# Tuning an antibody against cytochrome c oxidase assembly factor 6

The target is the cytochrome c oxidase assembly factor 6 homolog from Bursaphelenchus.

Target sequence: MSSEVPETSLKTNRKECYRARDEYLNCMDENEGDEKKCRALMVQFKSKCPASWVPHFIRKHEFGKYKNKLVEEGVLSADEKYMGTKKV

Starting antibody Fv, numbered sequentially along each chain: VH: QVQLVESGGGVVQPGRSLRLSCAASGFTFDDYDMHWVRQAPGKGLEWVALIMADFGVKYYADSVKGRFTISRDNSKNTVYLQVNTLRAEDTALYYCARELKGSGGVTTDAMDYWGQGTLVTVSS VL: QSVLTQPPSVSAAPGQMVTISCSGSSSNLAKSDFSWYQHLPGTAPKLLIYDNNKRPSGIPDRFSGSKSGTSVTLGITGLQTGDEADYYCGTWDSSKDTGVFGGGTKLTVL

Co-folded model of the target and the binder:
Amino acid sequence: MSSEVPETSLKTNRKECYRARDEYLNCMDENEGDEKKCRALMVQFKSKCPASWVPHFIRKHEFGKYKNKLVEEGVLSADEKYMGTKKV
Amino acid sequence: QVQLVESGGGVVQPGRSLRLSCAASGFTFDDYDMHWVRQAPGKGLEWVALIMADFGVKYYADSVKGRFTISRDNSKNTVYLQVNTLRAEDTALYYCARELKGSGGVTTDAMDYWGQGTLVTVSS
Amino acid sequence: QSVLTQPPSVSAAPGQMVTISCSGSSSNLAKSDFSWYQHLPGTAPKLLIYDNNKRPSGIPDRFSGSKSGTSVTLGITGLQTGDEADYYCGTWDSSKDTGVFGGGTKLTVL
Repeated sequence: MSSEVPETSLKTNRKECYRARDEYLNCMDENEGDEKKCRALMVQFKSKCPASWVPHFIRKHEFGKYKNKLVEEGVLSADEKYMGTKKV
Repeated sequence: QVQLVESGGGVVQPGRSLRLSCAASGFTFDDYDMHWVRQAPGKGLEWVALIMADFGVKYYADSVKGRFTISRDNSKNTVYLQVNTLRAEDTALYYCARELKGSGGVTTDAMDYWGQGTLVTVSS
Repeated sequence: QSVLTQPPSVSAAPGQMVTISCSGSSSNLAKSDFSWYQHLPGTAPKLLIYDNNKRPSGIPDRFSGSKSGTSVTLGITGLQTGDEADYYCGTWDSSKDTGVFGGGTKLTVL
């Protein structure tokens, strides 16, 4: 039995979810976590992605940035590098 | 050096099952979406299945829905394809392939490393 | 159904250039990103182009890709006998949530 986005078939493909995610995460990074400046992008992120994916991607981004610091310090190898977000 | 090694193919009668395996090495397996692609004799490439790195979300070609199951075991760096209720048209060389990462974890839908394949022959 | 149509074969002489087309039957392909693969008999397929026109590391610049509407094109210049292979375009069909490949094009280098 395949896993799929259940009952929310009105949502677009996963690539549109990822674009909305990256726009939000970029905004938050650029504005030092000021949620007020990124509110409209959070609305888009929530509308394009399954609800459970939103907090997961936020946590993954924060952990990925931490992993990248460890790569820069030589603690992790370069192939562990988190690729970050797509810049617009 | 990225390496993908498929196994588990063989000659089987129609209606039987096989489990194909793909052992991965040389990269952080947990972070990559993984595909199965097959090629029947004298035919082109046919996409079969995808399992995402996140959430274990799975996608299948219409030709295999309900019969094939893709899965992964990140502790073993292995992706599997359970192929059930085999038919003559399932005879093919089955490849596993890694999806090339795009910026920000965006899918490219492109497969940058492939194994050499494992042959499944369905013969009555 | 998103069917990717490729010519069954193309040919050209060593040193010349060739293009291989791939046309989608669905209008949603105008927003899709395409990849190209080289498949030499007896070997694993090899990625040549992703995101319509990008080359992975190790692919020489005599391989190029382009997209116009729902049609994509692989260009190969400076043909070599080692380029004789099958070539496939591929994309993701977002309406069906499946991958799809073209039927393949056999390149013969005369």

Every structure and outcome here is a computed prediction, and none has been confirmed by experiment.

## Round 1: light S94Y

Is light S94Y likely to strengthen binding?

Prediction: No, probably neutral. In CDR-L3, serine only grazes target N13, while tyrosine packs against it. The pose shifts, giving heavy E99 a salt bridge to target R14 but costing heavy D109 its bridge to target K15. These changes may cancel, and the starting design remains the running best.

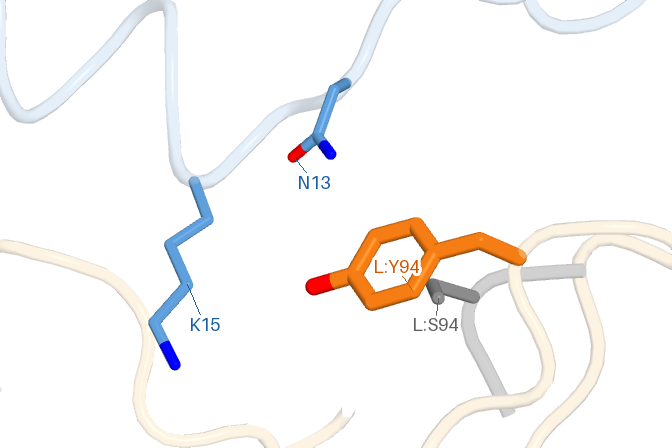
Light S94Y near target N13 and K15, with the old side chain gray, the new one orange and target residues blue. Each close-up shows one of several predicted models, with close polar atoms joined by dashes; some don't hold up in repeat predictions, and the text doesn't count them.

## Round 2: heavy D54Y, F55Q and K58T

Claim: the heavy D54Y, F55Q, K58T variant and the running best are predicted to bind about equally. True or false?

Prediction: False; the variant binds worse. In CDR-H2, heavy D54 hydrogen-bonds to target H56 and pairs with target K60, while heavy F55 rests against target W53, H56 and F57. Heavy K58 has no steady partner. The variant cannot be placed reliably, but losing both a charge pair and aromatic packing is a plausible cause.

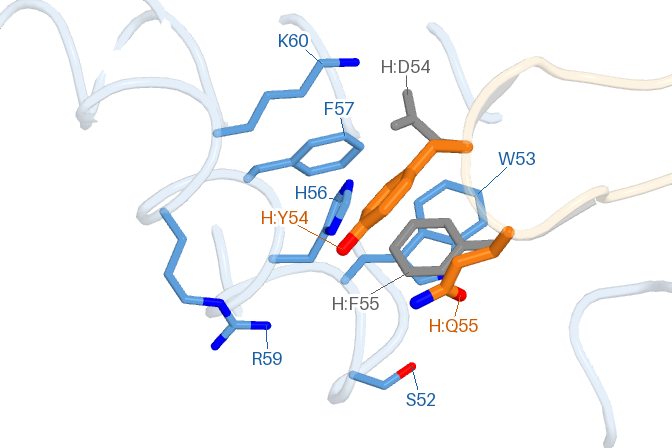
Heavy D54Y and F55Q laid onto the earlier pose, near target W53, H56, F57 and K60.

## Round 3: heavy F55W, S103W and G104F

Is the heavy F55W, S103W, G104F variant worth synthesizing for tighter binding?

Prediction: No, it probably binds worse. In CDR-H3, heavy S103 hydrogen-bonds to the backbone of target T85, and the heavy G104 backbone bonds to target R21 and G84. Larger rings may crowd this loop or the aromatic patch around heavy F55, though no trustworthy pose emerges to show it.

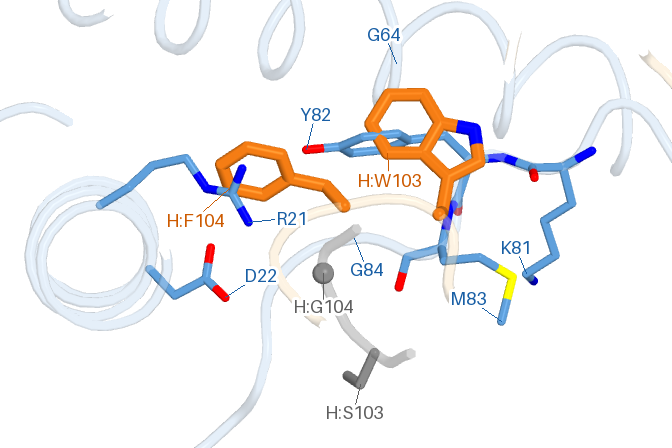
Heavy S103W and G104F laid onto the earlier pose, near target R21, D22, M83 and G84.

## Round 4: heavy G104L

Which direction does predicted binding move with heavy G104L?

Prediction: Upward. Leucine gives up glycine's backbone hydrogen bonds and only brushes target N26 and T85. The benefit may come from a shifted pose, in which heavy D31 forms a salt bridge with target K60 and heavy E99 forms one with target R14. This variant becomes the running best.

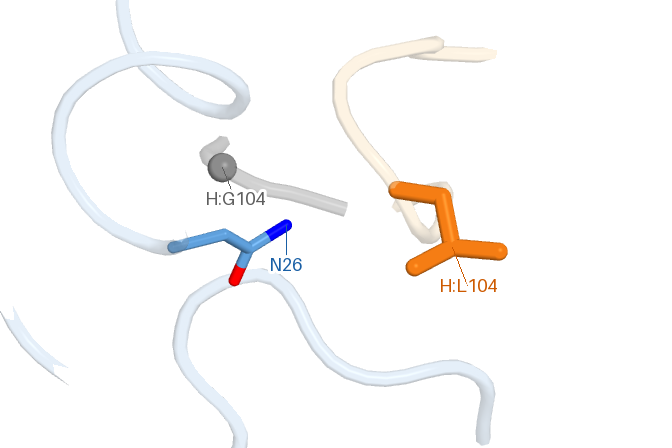
Heavy G104L near target N26, with the old binder laid onto the new pose.

## Round 5: light G99L

Is light G99L likely to strengthen binding?

Prediction: No, it probably weakens it. This CDR-L3 glycine has no stable target contact, and the variant has no dependable pose, so contacts cannot explain the loss. Perhaps the loop needs glycine's small size or flexibility.

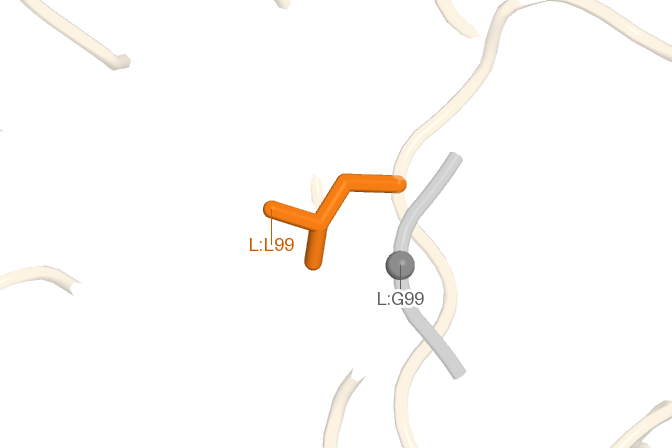
Light G99L, with no target residue close enough to draw.

## Round 6: light S94E

Claim: the light S94E variant and the running best are expected to bind about equally. True or false?

Prediction: True, about equally. Glutamate trades a glancing contact with target N13 for packing on target K15 and a salt bridge to target R19. However, it sits near the like charge of target E16, and heavy D31 and D33 lose salt bridges as the pose moves. The swap is not kept.

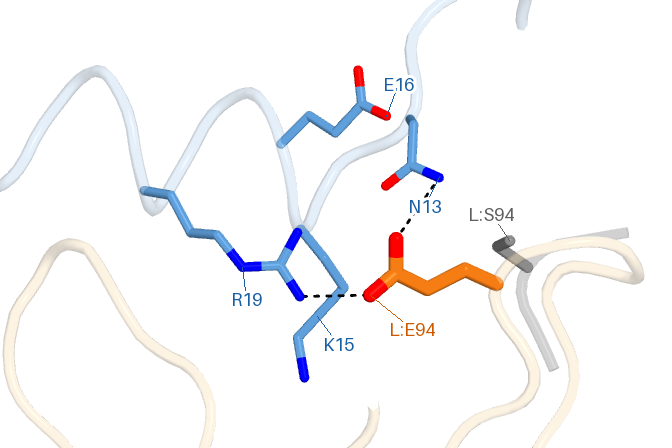
Light S94E among target N13, K15, E16 and R19.

## Round 7: light S32D

Is the light S32D variant worth synthesizing for tighter binding?

Prediction: Yes, likely worth it. Neither residue at this CDR-L1 position holds a steady target contact, so the effect looks indirect. Heavy D109 and light W92 gain packing against target K15, and extra negative charge may suit that basic neighborhood. The swap joins the running best.

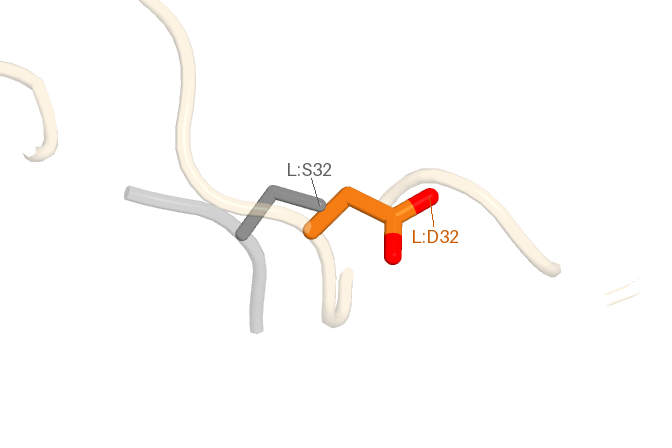
Light S32D, with no target residue near enough to show.

## Round 8: heavy F27G

Which direction does predicted binding move with heavy F27G?

Prediction: Nowhere; it stays flat. Phenylalanine and glycine both merely skim target D79 from CDR-H1, suggesting that the ring adds little to the interface. Nearby heavy T28 and D30 lose hydrogen bonds without evident cost. The running best keeps phenylalanine.

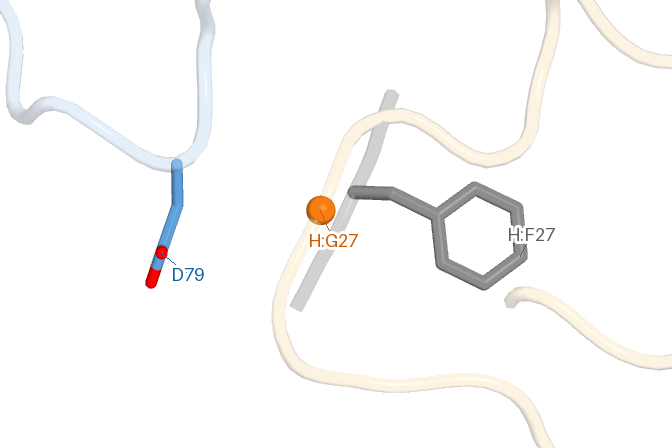
Heavy F27G beside target D79.

## Round 9: heavy D31W

Is heavy D31W likely to strengthen binding?

Prediction: No, probably neutral. The CDR-H1 aspartate pairs with target K60 and touches target Y82. Tryptophan instead lies across target K60, G64 and Y82. Broader packing seems only to offset the lost salt bridge, and aspartate stays.

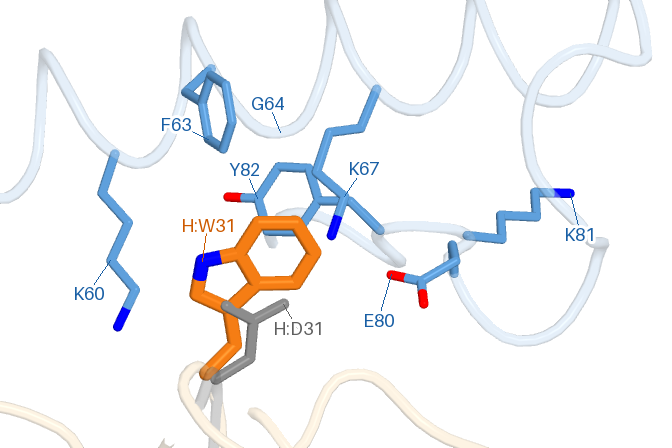
Heavy D31W near target K60, G64 and Y82.

## Round 10: heavy D54E and L104T, light S94E

Claim: a variant with heavy D54E, heavy L104T and light S94E is predicted to bind about as well as the running best. True or false?

Prediction: False; the variant binds worse. Heavy E54 preserves the links to target H56 and K60, and heavy position 104 stays peripheral. Light E94 exchanges a hydrogen bond to target N13 for a bridge to target R19, again near the acidic target E16. The pose shifts and heavy T28 loses bonds to the target backbone, but no single swap can be blamed.

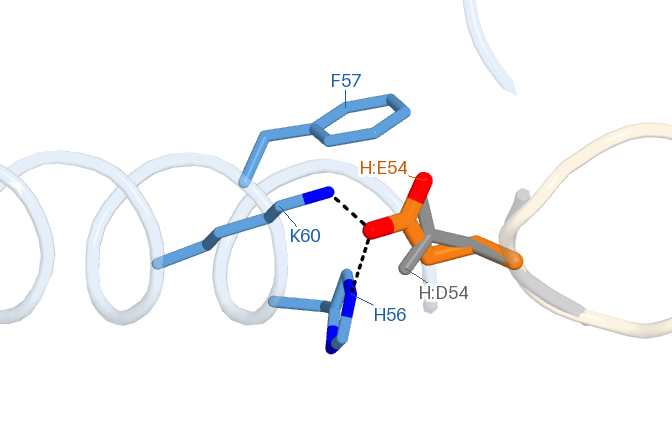
Heavy D54E beside target H56, F57 and K60.

## Round 11: heavy D33W

Is the heavy D33W variant worth synthesizing for tighter binding?

Prediction: No, it probably binds far worse. From CDR-H1, heavy D33 forms a salt bridge with target R14 and both hydrogen-bonds to and packs against target Y18. Tryptophan removes the charge and adds bulk, and no convincing pose results. The aspartate looks like an anchor.

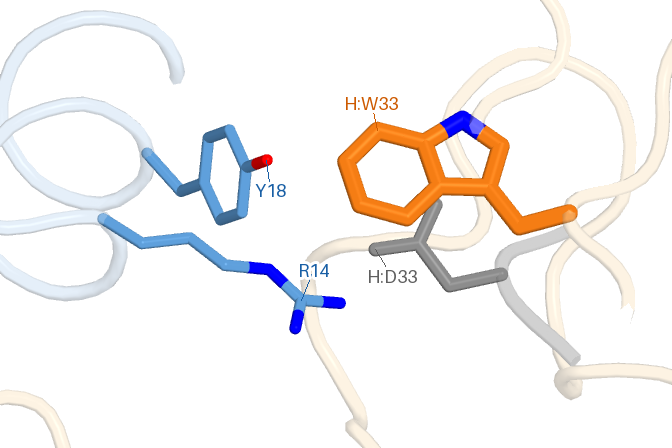
Heavy D33W beside target R14 and Y18.

## Round 12: heavy D33S and G102K, light S94A

Which direction does predicted binding move with heavy D33S, heavy G102K and light S94A?

Prediction: Sharply downward. Serine cannot replace the salt bridge to target R14, alanine lacks a hydroxyl for target N13, and lysine adds bulk where glycine grazes target D22. The variant's placement is uncertain. Losing heavy D33 is the natural suspect after round 11, though the other swaps may contribute.

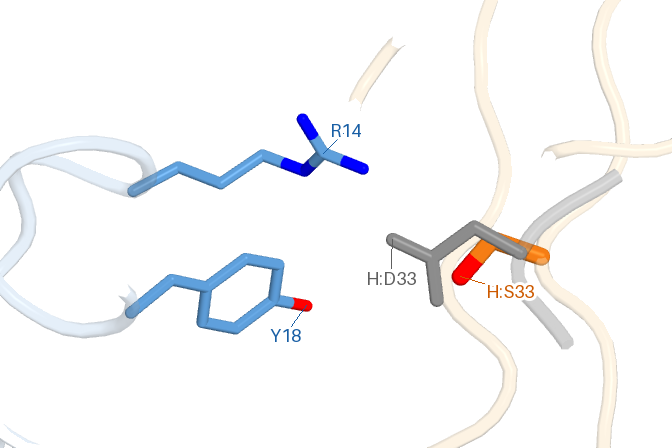
Heavy D33S beside target R14 and Y18.

## Round 13: heavy G102P

Is heavy G102P likely to strengthen binding?

Prediction: No, probably neutral. Glycine faintly touches target D22, and proline makes equally slight contact with target M83. CDR-H3 appears to tolerate a stiffer residue here without profiting from it, so the running best is unchanged.

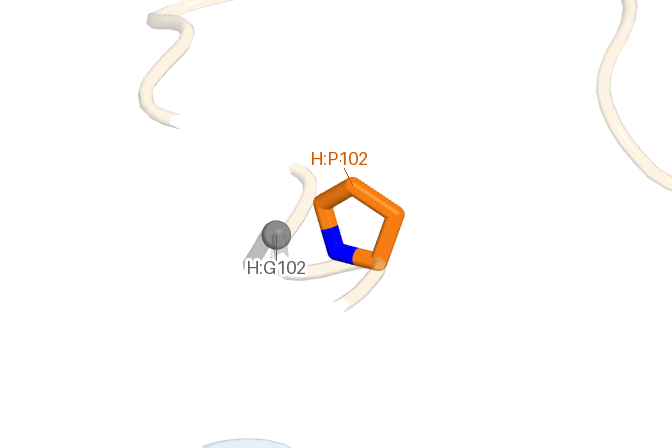
Heavy G102P, with the old binder laid onto the new pose and no target residue close enough to draw.

## Round 14: heavy K58S, K101L and T107F

Claim: the heavy K58S, K101L, T107F variant and the running best are predicted to bind about equally. True or false?

Prediction: False; the variant binds better. Two marginal CDR-H3 positions now engage: heavy L101 packs against target M83, while heavy F107 lies on target K15 and Y18 and bonds to target D22 through its backbone. Heavy position 58 still has no steady partner.

As the pose shifts, light D32 gains a salt bridge to target K15, while heavy T28 loses some hydrogen bonds. Added hydrophobic packing and less positive charge near a basic surface could both help, but their shares cannot be separated. All three swaps are carried forward.

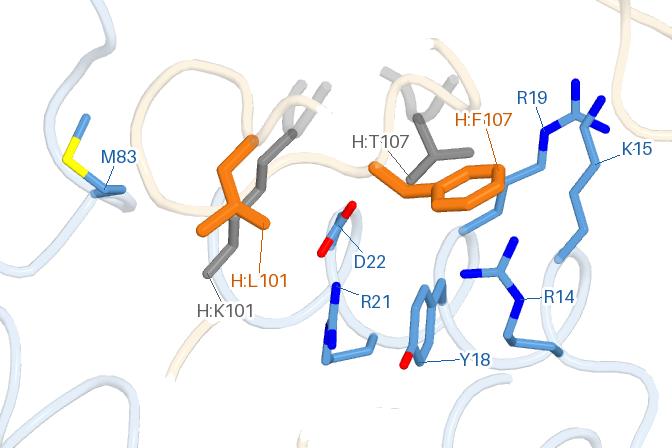
Heavy T107F and K101L near target K15, Y18, D22 and M83.

## Round 15: heavy L104T and G105D, light S94E

Is a variant with heavy L104T, heavy G105D and light S94E worth synthesizing for tighter binding?

Prediction: No, it probably binds worse. Heavy position 104 loses its backbone bond to target G84, and heavy D105 finds no partner where glycine skims target R21, D22 and G84. Light E94 still bonds to target N13 but approaches target E16. Heavy F107 also loses its bond to target D22, so both loop displacement and charge repulsion may matter.

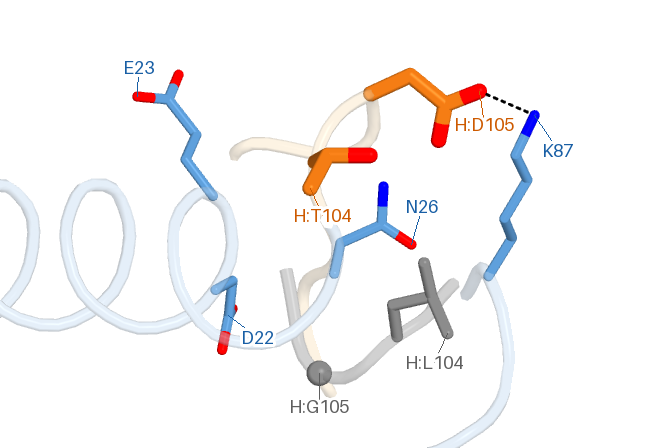
Heavy L104T and G105D near target D22, E23, N26 and K87, with the old binder laid onto the new pose.

## Round 16: heavy D54E

Which direction does predicted binding move with heavy D54E alone?

Prediction: Downward. Glutamate keeps the salt bridge to target K60 but loses the hydrogen bond to target H56, while light W92 and D97 lose contact with target R14. The H56 bond survives in round 10, which also fares worse, so its loss may not be the whole story. The longer side chain may simply fit less well.

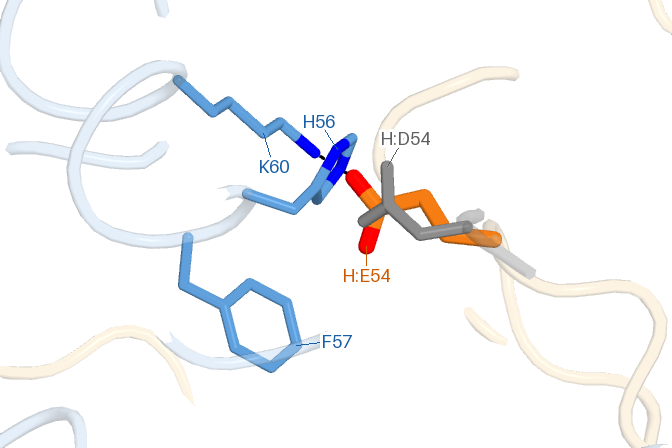
Heavy D54E near target H56, F57 and K60.

## Round 17: heavy L104G and F107T, light S94Y

Are heavy L104G, heavy F107T and light S94Y together likely to strengthen binding?

Prediction: No, they probably weaken it. Heavy G104 loses the backbone bond to target G84. Heavy T107 still touches target K15 and Y18 but trades the bond to target D22 for one to target R14. Light Y94 packs against target N13 and K15, and heavy D109 loses its bridge to that lysine. Undoing two retained swaps is the likely cost, though neither is isolated here.

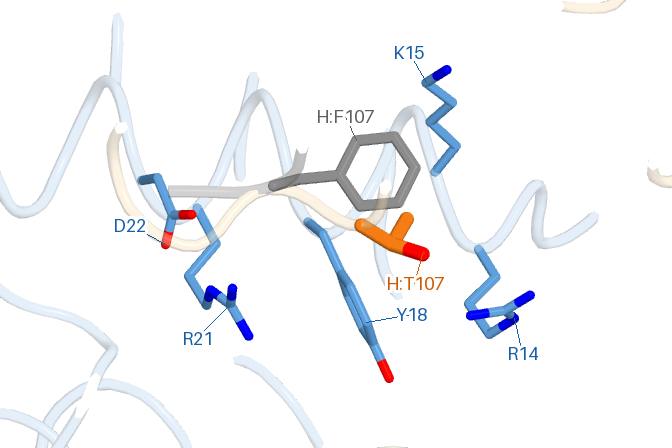
Heavy F107T near target R14, K15, Y18 and D22.

## What this target wants

The best design is the one from round 14, carrying heavy K58S, K101L, G104L and T107F plus light S32D. It is predicted to bind far better than the start, with moderate confidence in the modelled interface.

Final sequences: VH: QVQLVESGGGVVQPGRSLRLSCAASGFTFDDYDMHWVRQAPGKGLEWVALIMADFGVSYYADSVKGRFTISRDNSKNTVYLQVNTLRAEDTALYYCARELLGSLGVFTDAMDYWGQGTLVTVSS VL: QSVLTQPPSVSAAPGQMVTISCSGSSSNLAKDDFSWYQHLPGTAPKLLIYDNNKRPSGIPDRFSGSKSGTSVTLGITGLQTGDEADYYCGTWDSSKDTGVFGGGTKLTVL

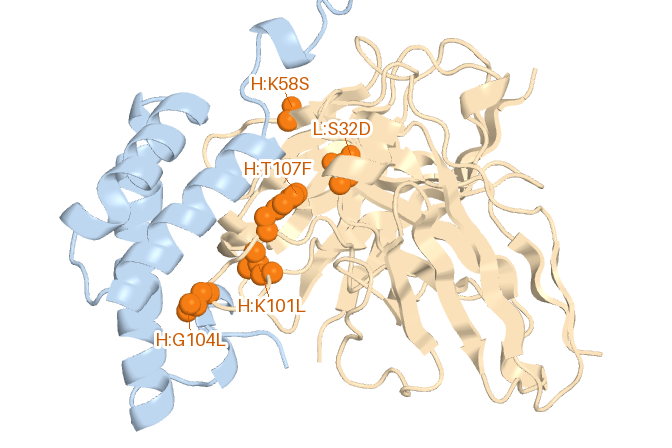
The final complex, with the target pale blue, the binder pale orange and side chains that differ from the start as orange spheres.

The predictions favor acidic side chains facing the target's basic helix: heavy D33 and E99 for target R14, heavy D109 and light D32 for target K15, and light D33 for target R19. At the neighboring patch, they favor a short acid at heavy 54 for target H56 and K60, with heavy M52 and F55 packing around target W53. In CDR-H3 they favor leucine at heavy 104 and, tested only alongside heavy K58S, hydrophobic heavy L101 and F107 against target M83 and Y18.

They argue against replacing heavy D33, lengthening heavy D54, putting leucine at light 99 or adding several large rings at once. Neither tyrosine nor glutamate at light 94 brings a predicted gain, apparently because their new contacts come at the cost of others.